# Fitting a helical minibinder to a DUF952 protein

The chemical problem at this site was how to cover a modest nonpolar patch surrounded by charge. On the target, a DUF952 domain-containing protein from Alphaproteobacteria, alanines, leucine, valine and phenylalanine lay among acidic side chains, an asparagine and a lysine. Burying nonpolar surface generally pays, but taking water from polar groups is costly unless they gain new partners.

Target sequence: MIENTPEFVYRLASAEEWRQAQETGALPRRDIDVKDGYFHLSTREQALKTARLHFAGATDLVALEIPLAAIADKVKFELAPKRGEAFPHYHGDLLSSHVRKAIRLEPNGAAFSFGGDQ

Starting binder, 91 residues: MREQEERDRRFRREMEREAERLIREGRIRDQRQAERELLRLLRRIRRHFGRPESEEEEDVRFVRRLVENYAQFPPEQIFRFFLRVLLARLR

Predicted complex (target, then binder):
Amino acid sequence: MIENTPEFVYRLASAEEWRQAQETGALPRRDIDVKDGYFHLSTREQALKTARLHFAGATDLVALEIPLAAIADKVKFELAPKRGEAFPHYHGDLLSSHVRKAIRLEPNGAAFSFGGDQ
Amino acid sequence: MREQEERDRRFRREMEREAERLIREGRIRDQRQAERELLRLLRRIRRHFGRPESEEEEDVRFVRRLVENYAQFPPEQIFRFFLRVLLARLR
């Protein structure tokens, strides 16, 4: 069953990446974004699993909250076969002005949870 | 200025009610119908906010791209989202 569109999408970043993006105005592409040609984003629930699977051990991880409506015309939800669900892929430059707020992801055992606002 | 803000708020509520009516009446059952109805709402929104005629083709392309990019979602479940995006863009 396809879920309703989310109100927000998320970019996982280190606190340092976010700090630097606020100075430069833009979020950097990672190797996978360059390879694929778009920014890899997540829904809220997807962000927690992505953090567990790909950022295990990180102590400075933030979820950058972006209103989907702000970037909607360049987002495509595409199936990631290994994950078995569609993920939001953003085909533009991701700007710090797109980010509504940065939310710390707090380690919780082997997983993460959304913490308080930064 | 305050009168314009009140007219804008009333207009937004009217558009939201119209979207709910279209969904309730089964008018947003597939991608084609969603595009058609969204284009009709676009014309009303453009008129309300006095958008320049020169921008119309771009706004139509925007609507079509939006509907296409979200085709995997049932149209009636995302039509409210489409309206919200248009109102924010054209305000």

All structures and outcomes here came from computation, not from experiment. The starting binder could not be placed reliably on the target. Each candidate was made from the working design, meaning the best so far, and compared with it. Mutated positions always refer to the binder.

## 1. Y to M at position 70

With Y to M at position 70, predicted recognition of the target was poorer than in the starting design. This helix 3 mutation traded an aromatic ring and its hydroxyl for a flexible thioether. Neither version had a dependable pose, so contacts could not explain the drop.

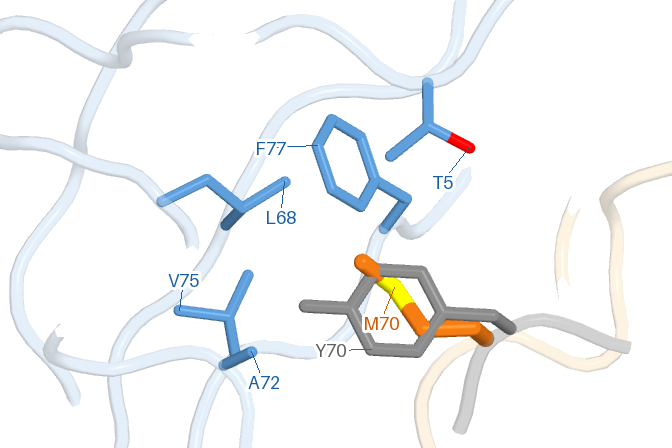
Y to M at position 70, with the old side chain gray, the new one orange, and target residues including L68, A72, V75 and F77 blue. Dashes in these pictures mark polar contacts in a single prediction; the description keeps to bonds found in a majority of the models.

## 2. Y to H at position 70, Q to K at position 77

Under Y to H at position 70 and Q to K at position 77, the modelled interface became weaker. Helix 3 received a smaller, more polar ring and helix 4 a positive charge. With placement still uncertain, neither could be singled out, and both were dropped.

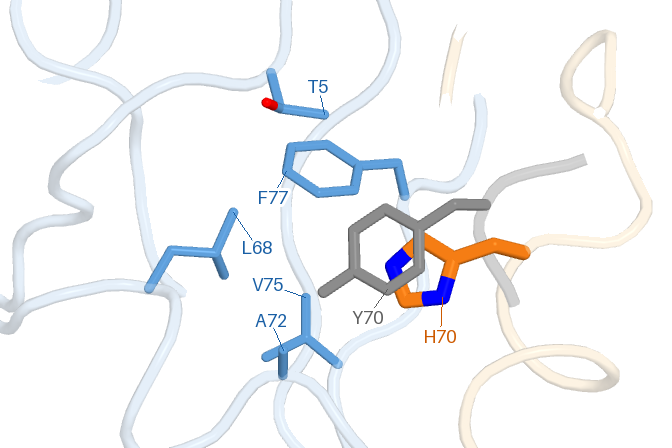
Y to H at position 70, near target L68, A72, V75 and F77.

## 3. F to H at position 81

With F to H at position 81, the binder's predicted hold on the target loosened. Histidine is more polar than phenylalanine, so this helix 4 position may have needed nonpolar surface, although there was no trustworthy pose to confirm it. The starting sequence remained the working design.

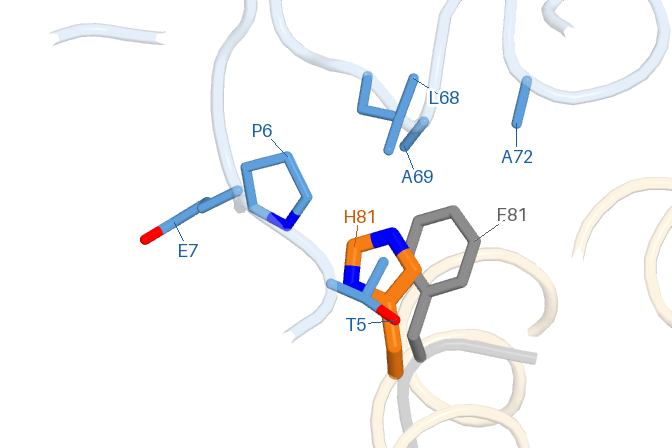
F to H at position 81, near target T5, L68, A69 and A72.

## 4. Q to A at position 72, F to R at position 73

In the variant with Q to A at position 72 and F to R at position 73, predicted recognition improved. A credible pose emerged, in which both new loop residues rested against target F77 and binder R73 formed a salt bridge with target E7.

Arginine plausibly suited this spot because its long side chain can lie along a ring while its charged tip reaches a carboxylate. The mutations were not separated, so they shared the credit, and both entered the working design.

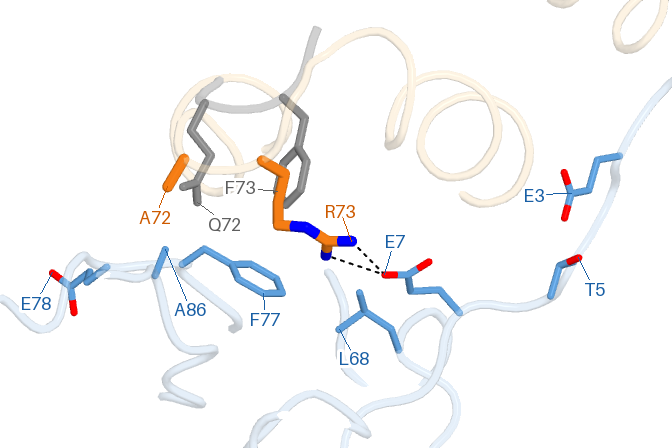
Q to A at position 72 and F to R at position 73, with target residues including E7, F77 and A86.

## 5. F to N at position 62, A to W at position 72

Under F to N at position 62 and A to W at position 72, the computed interface became much weaker. Binder F62, in helix 3, had leaned on target D73, and binder A72 on target F77; afterwards no reliable pose remained. Tryptophan may have been too bulky for the loop, but the polar replacement in helix 3 could also have contributed. Neither was kept.

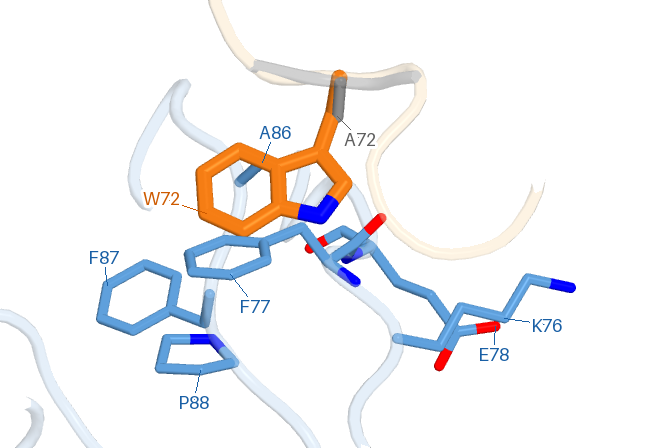
A to W at position 72, overlaid on the earlier pose beside target K76, F77 and A86.

## 6. F to N at position 81, R to V at position 84

With F to N at position 81 and R to V at position 84, the predicted hold loosened sharply. In helix 4, binder F81 had covered target L68, A69 and A72, while binder R84 had hydrogen-bonded to target N4. Asparagine offers little to a nonpolar patch and valine has no side-chain donor, so either change might explain why the binder lost its defined placement. The pair was discarded.

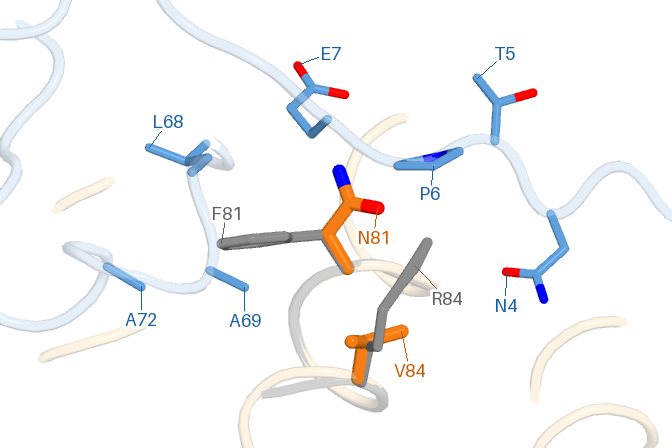
F to N at position 81 and R to V at position 84, overlaid on the earlier pose near target N4, L68, A69 and A72.

## 7. R to E at position 13, I to V at position 78

With R to E at position 13 and I to V at position 78, predicted recognition improved over the working design. Neither position, in helices 1 and 4 respectively, touched the target consistently before or after, and binder Y70 actually lost its packing against target L68. The contacts did not explain the gain, but both mutations were carried forward.

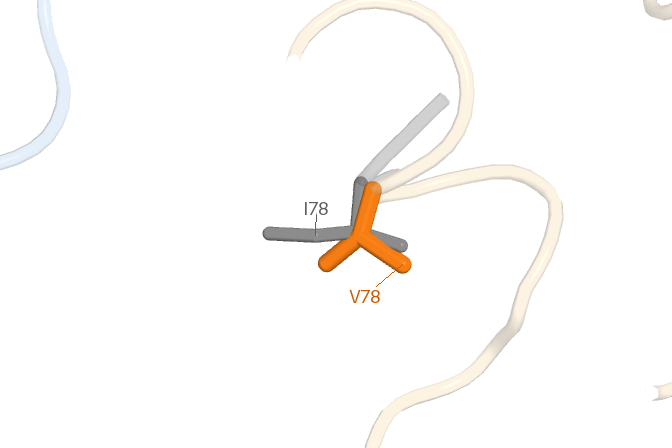
I to V at position 78, with no target residue near enough to draw.

## 8. R to K at position 73, R to Y at position 80

Under R to K at position 73 and R to Y at position 80, the modelled interface became far weaker. Binder R73 had engaged target E7 and F77, whereas binder R80, in helix 4, had only grazed target I2 and E3. The candidate had no convincing pose and was rejected. Lysine kept the charge but lacked arginine's flat guanidinium group, which may have mattered, though the second mutation clouded that reading.

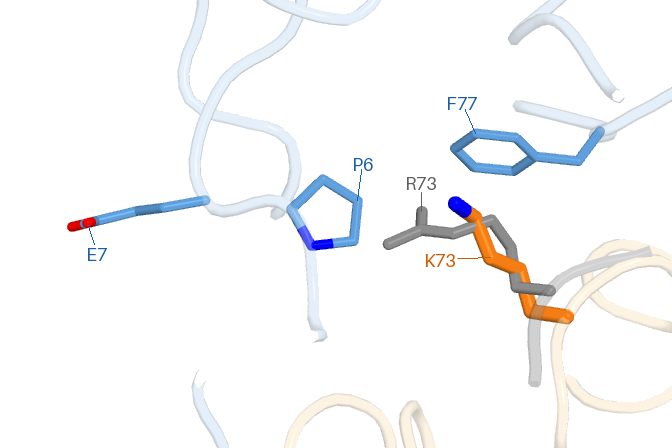
R to K at position 73, with target P6, E7 and F77.

## 9. R to N at position 73, R to H at position 80

With R to N at position 73 and R to H at position 80, the expected hold loosened greatly. Neither new residue kept a steady contact, and the binder shifted. Binder N69 lost its backbone hydrogen bond to target F77, and binder Y70 lost both its bond to the backbone of target A72 and its packing with target V75.

Binder R65 gained a salt bridge to target D73 and binder L66 met target A72, but these apparently could not compensate. Both arginines stayed.

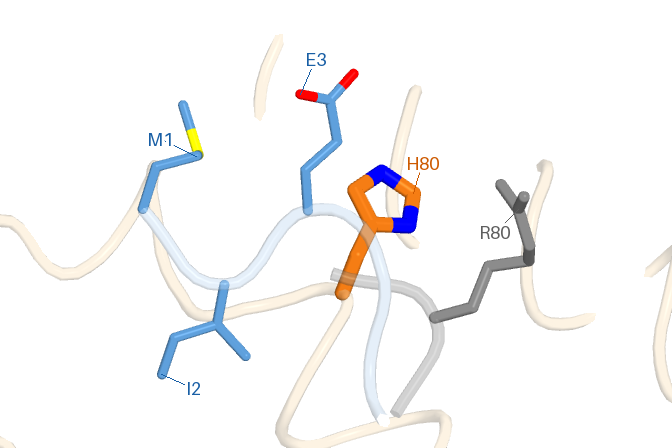
R to H at position 80, with target M1, I2 and E3.

## 10. L to F at position 66, F to Y at position 81

In the variant with L to F at position 66 and F to Y at position 81, predicted recognition was far poorer. Binder L66, in helix 3, had just brushed target A72, part of the patch beneath binder F81. A larger residue could have crowded that patch, or tyrosine's hydroxyl could have been costly to bury. The pose became uncertain, and neither mutation was retained.

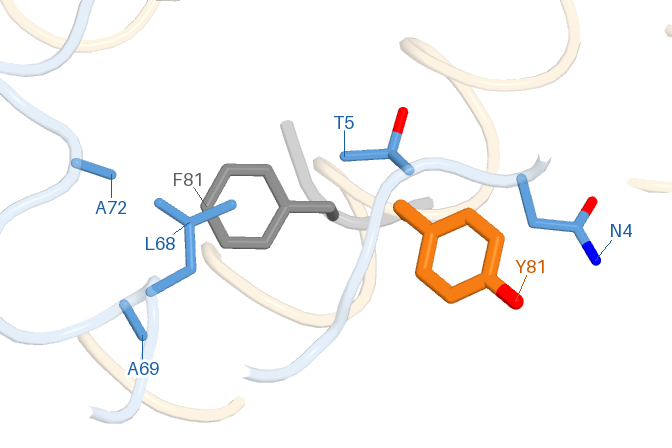
F to Y at position 81, near target L68, A69 and A72.

## 11. A to Y at position 72

Under A to Y at position 72, the computed interface became weaker. Alanine had sat against target F77, yet the larger tyrosine only skimmed target K76 and F77. The binder moved, and its N69 and Y70 lost the same contacts as in candidate 9, while its R65 paired with target D73 and its L66 met target A72 and D73.

This lone mutation suggested that a small residue here let helix 3 reach the target backbone. Alanine stayed.

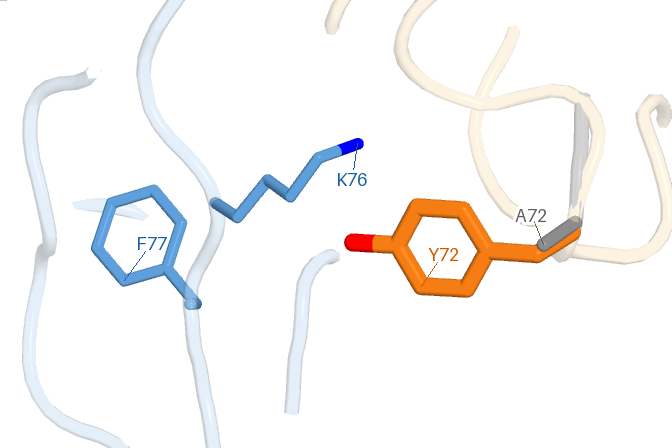
A to Y at position 72 beside target K76 and F77, with the old binder overlaid on the new pose.

## 12. N to L at position 69

With N to L at position 69, the predicted hold loosened severely. Binder N69, in helix 3, had lain against target K76 and made a backbone-to-backbone hydrogen bond with target F77. Leucine has the same backbone groups, yet gave no dependable pose and was dropped. Perhaps asparagine supported the local geometry that the bond required, or fitted better beside the lysine.

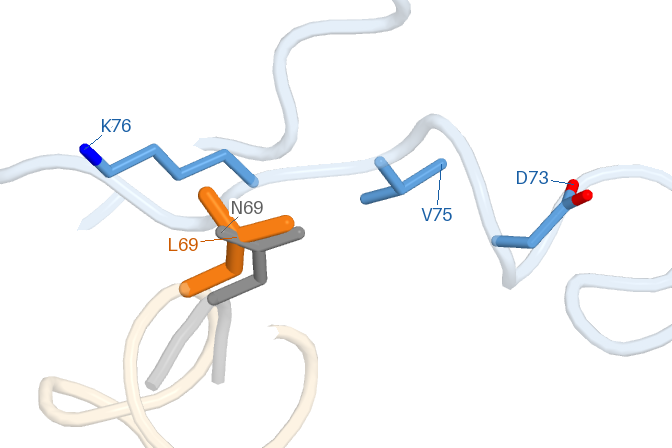
N to L at position 69, overlaid on the earlier pose with target D73, V75 and K76.

## 13. E to A at position 20, F to L at position 82

With E to A at position 20 and F to L at position 82, modelled recognition improved. Position 20, in helix 1, gave up a faint contact with target I2, while position 82, in helix 4, had no lasting contact in either form.

As the pose adjusted, binder R73 exchanged its salt bridge to target E7 for a hydrogen bond to the backbone of target N4. Target T5 gained a backbone hydrogen bond from binder Q77 and packing from binder F81. The benefit seemed indirect, and both mutations joined the working design.

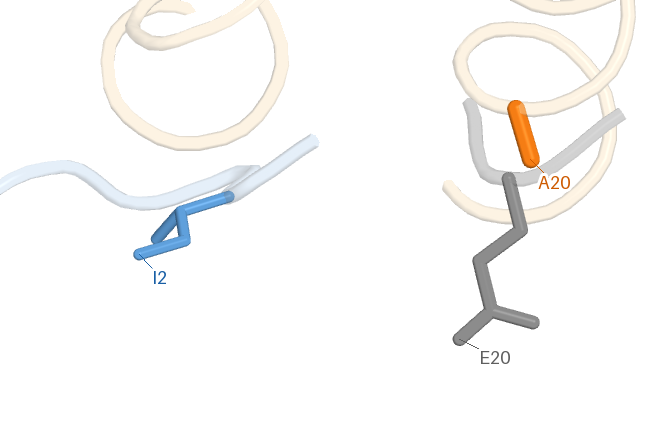
E to A at position 20, with target I2.

## 14. F to L at position 62

Under F to L at position 62, the predicted interface became stronger. The ring had rested on target D73, whereas leucine made no consistent contact. The binder shifted, and its R89, in helix 4, formed a salt bridge with that aspartate. Binder Y70 gained packing against target A72, and binder R73 returned to target E7, while the contacts gained in candidate 13 disappeared.

Removing the ring plausibly let the carboxylate find a more suitable, charged partner. Leucine was carried forward.

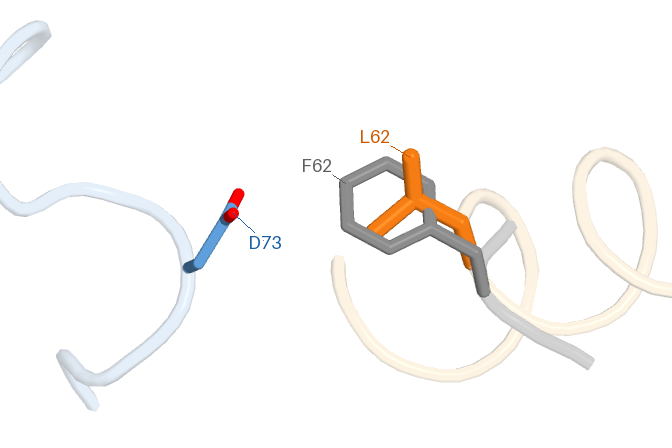
F to L at position 62, with target D73.

## 15. M to S at position 1, Q to P at position 31

With M to S at position 1 and Q to P at position 31, the expected hold was essentially unchanged. Neither the N-terminal residue nor the helix 2 position engaged the target steadily in either version. The working design stayed as it was.

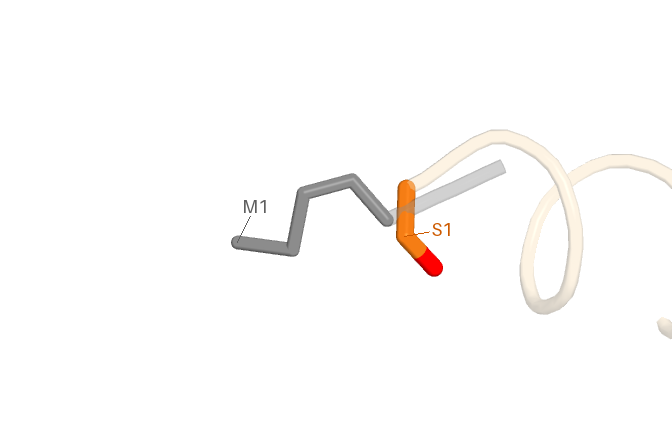
M to S at position 1, with no target residue close enough to show.

## 16. A to E at position 20, Q to D at position 33

With A to E at position 20 and Q to D at position 33, predicted recognition about equalled that of the working design. These positions in helices 1 and 2 made no persistent contact before or after, and neither mutation was adopted. Tolerance of the restored glutamate hinted that position 82 had mattered more in candidate 13, though this was not a clean test.

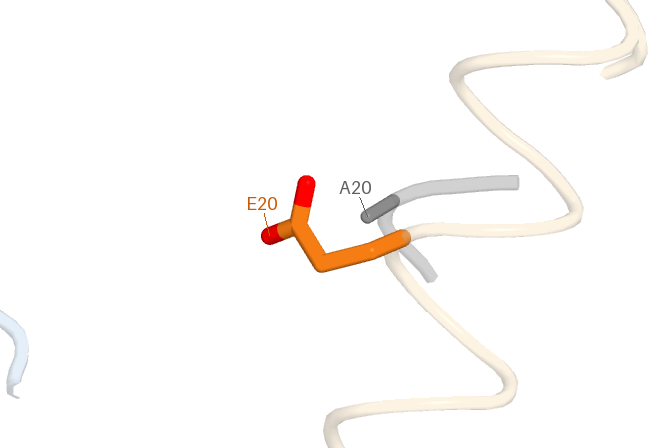
A to E at position 20, with no target residue within drawing range.

## 17. L to Y at position 62, A to F at position 72

Under L to Y at position 62 and A to F at position 72, the modelled interface became much weaker. Binder Y62 put a ring back against target D73, which lost its salt bridge to binder R89. Binder F72 lay against target A86, whereas alanine had met target F77. Both changes echoed earlier evidence against rings at these positions, but their shares of the loss were unresolved. Neither was kept.

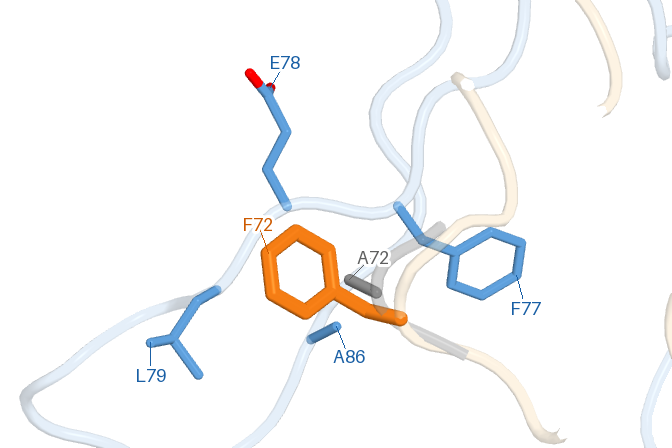
A to F at position 72, with target F77, E78, L79 and A86.

## The resulting design and what the target favored

Candidate 14 was the best overall, with a confidently modelled interface predicted to be far better than the start. It carried R to E at position 13, E to A at 20, F to L at 62, Q to A at 72, F to R at 73, I to V at 78 and F to L at 82.

Final sequence: MREQEERDRRFREEMEREAARLIREGRIRDQRQAERELLRLLRRIRRHFGRPESEEEEDVRLVRRLVENYAARPPEQVFRFLLRVLLARLR

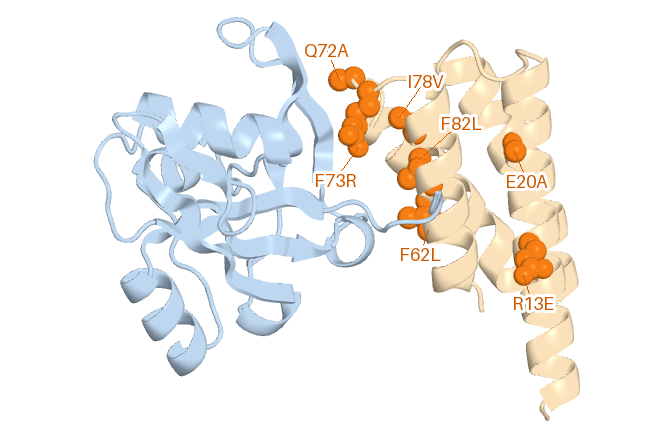
The whole final complex, with the target pale blue, the binder pale orange, and side chains that differ from the start shown as orange spheres.

The predictions favored an interface centred on the end of binder helix 3 and the following loop. That meant asparagine at 69, its backbone bonded to target F77; tyrosine at 70, bonded to the backbone of target A72 and covering target A72, V75 and F77; a small alanine at 72; and arginine at 73, spanning target F77 and E7. On helix 4, they favored phenylalanine at 81 over target L68, A69 and A72, with arginines at 84 and 89 reaching target N4 and D73. Binder L66 also rested against target D73. Support for positions 66, 73 and 84 came from contacts and paired mutations, and for 89 from contacts alone.

The predictions argued against large aromatics at binder position 72, leucine at 69, methionine at 70 and more polar residues at 81. At 62 they preferred leucine to a ring, apparently leaving the target's aspartate free for a positively charged partner.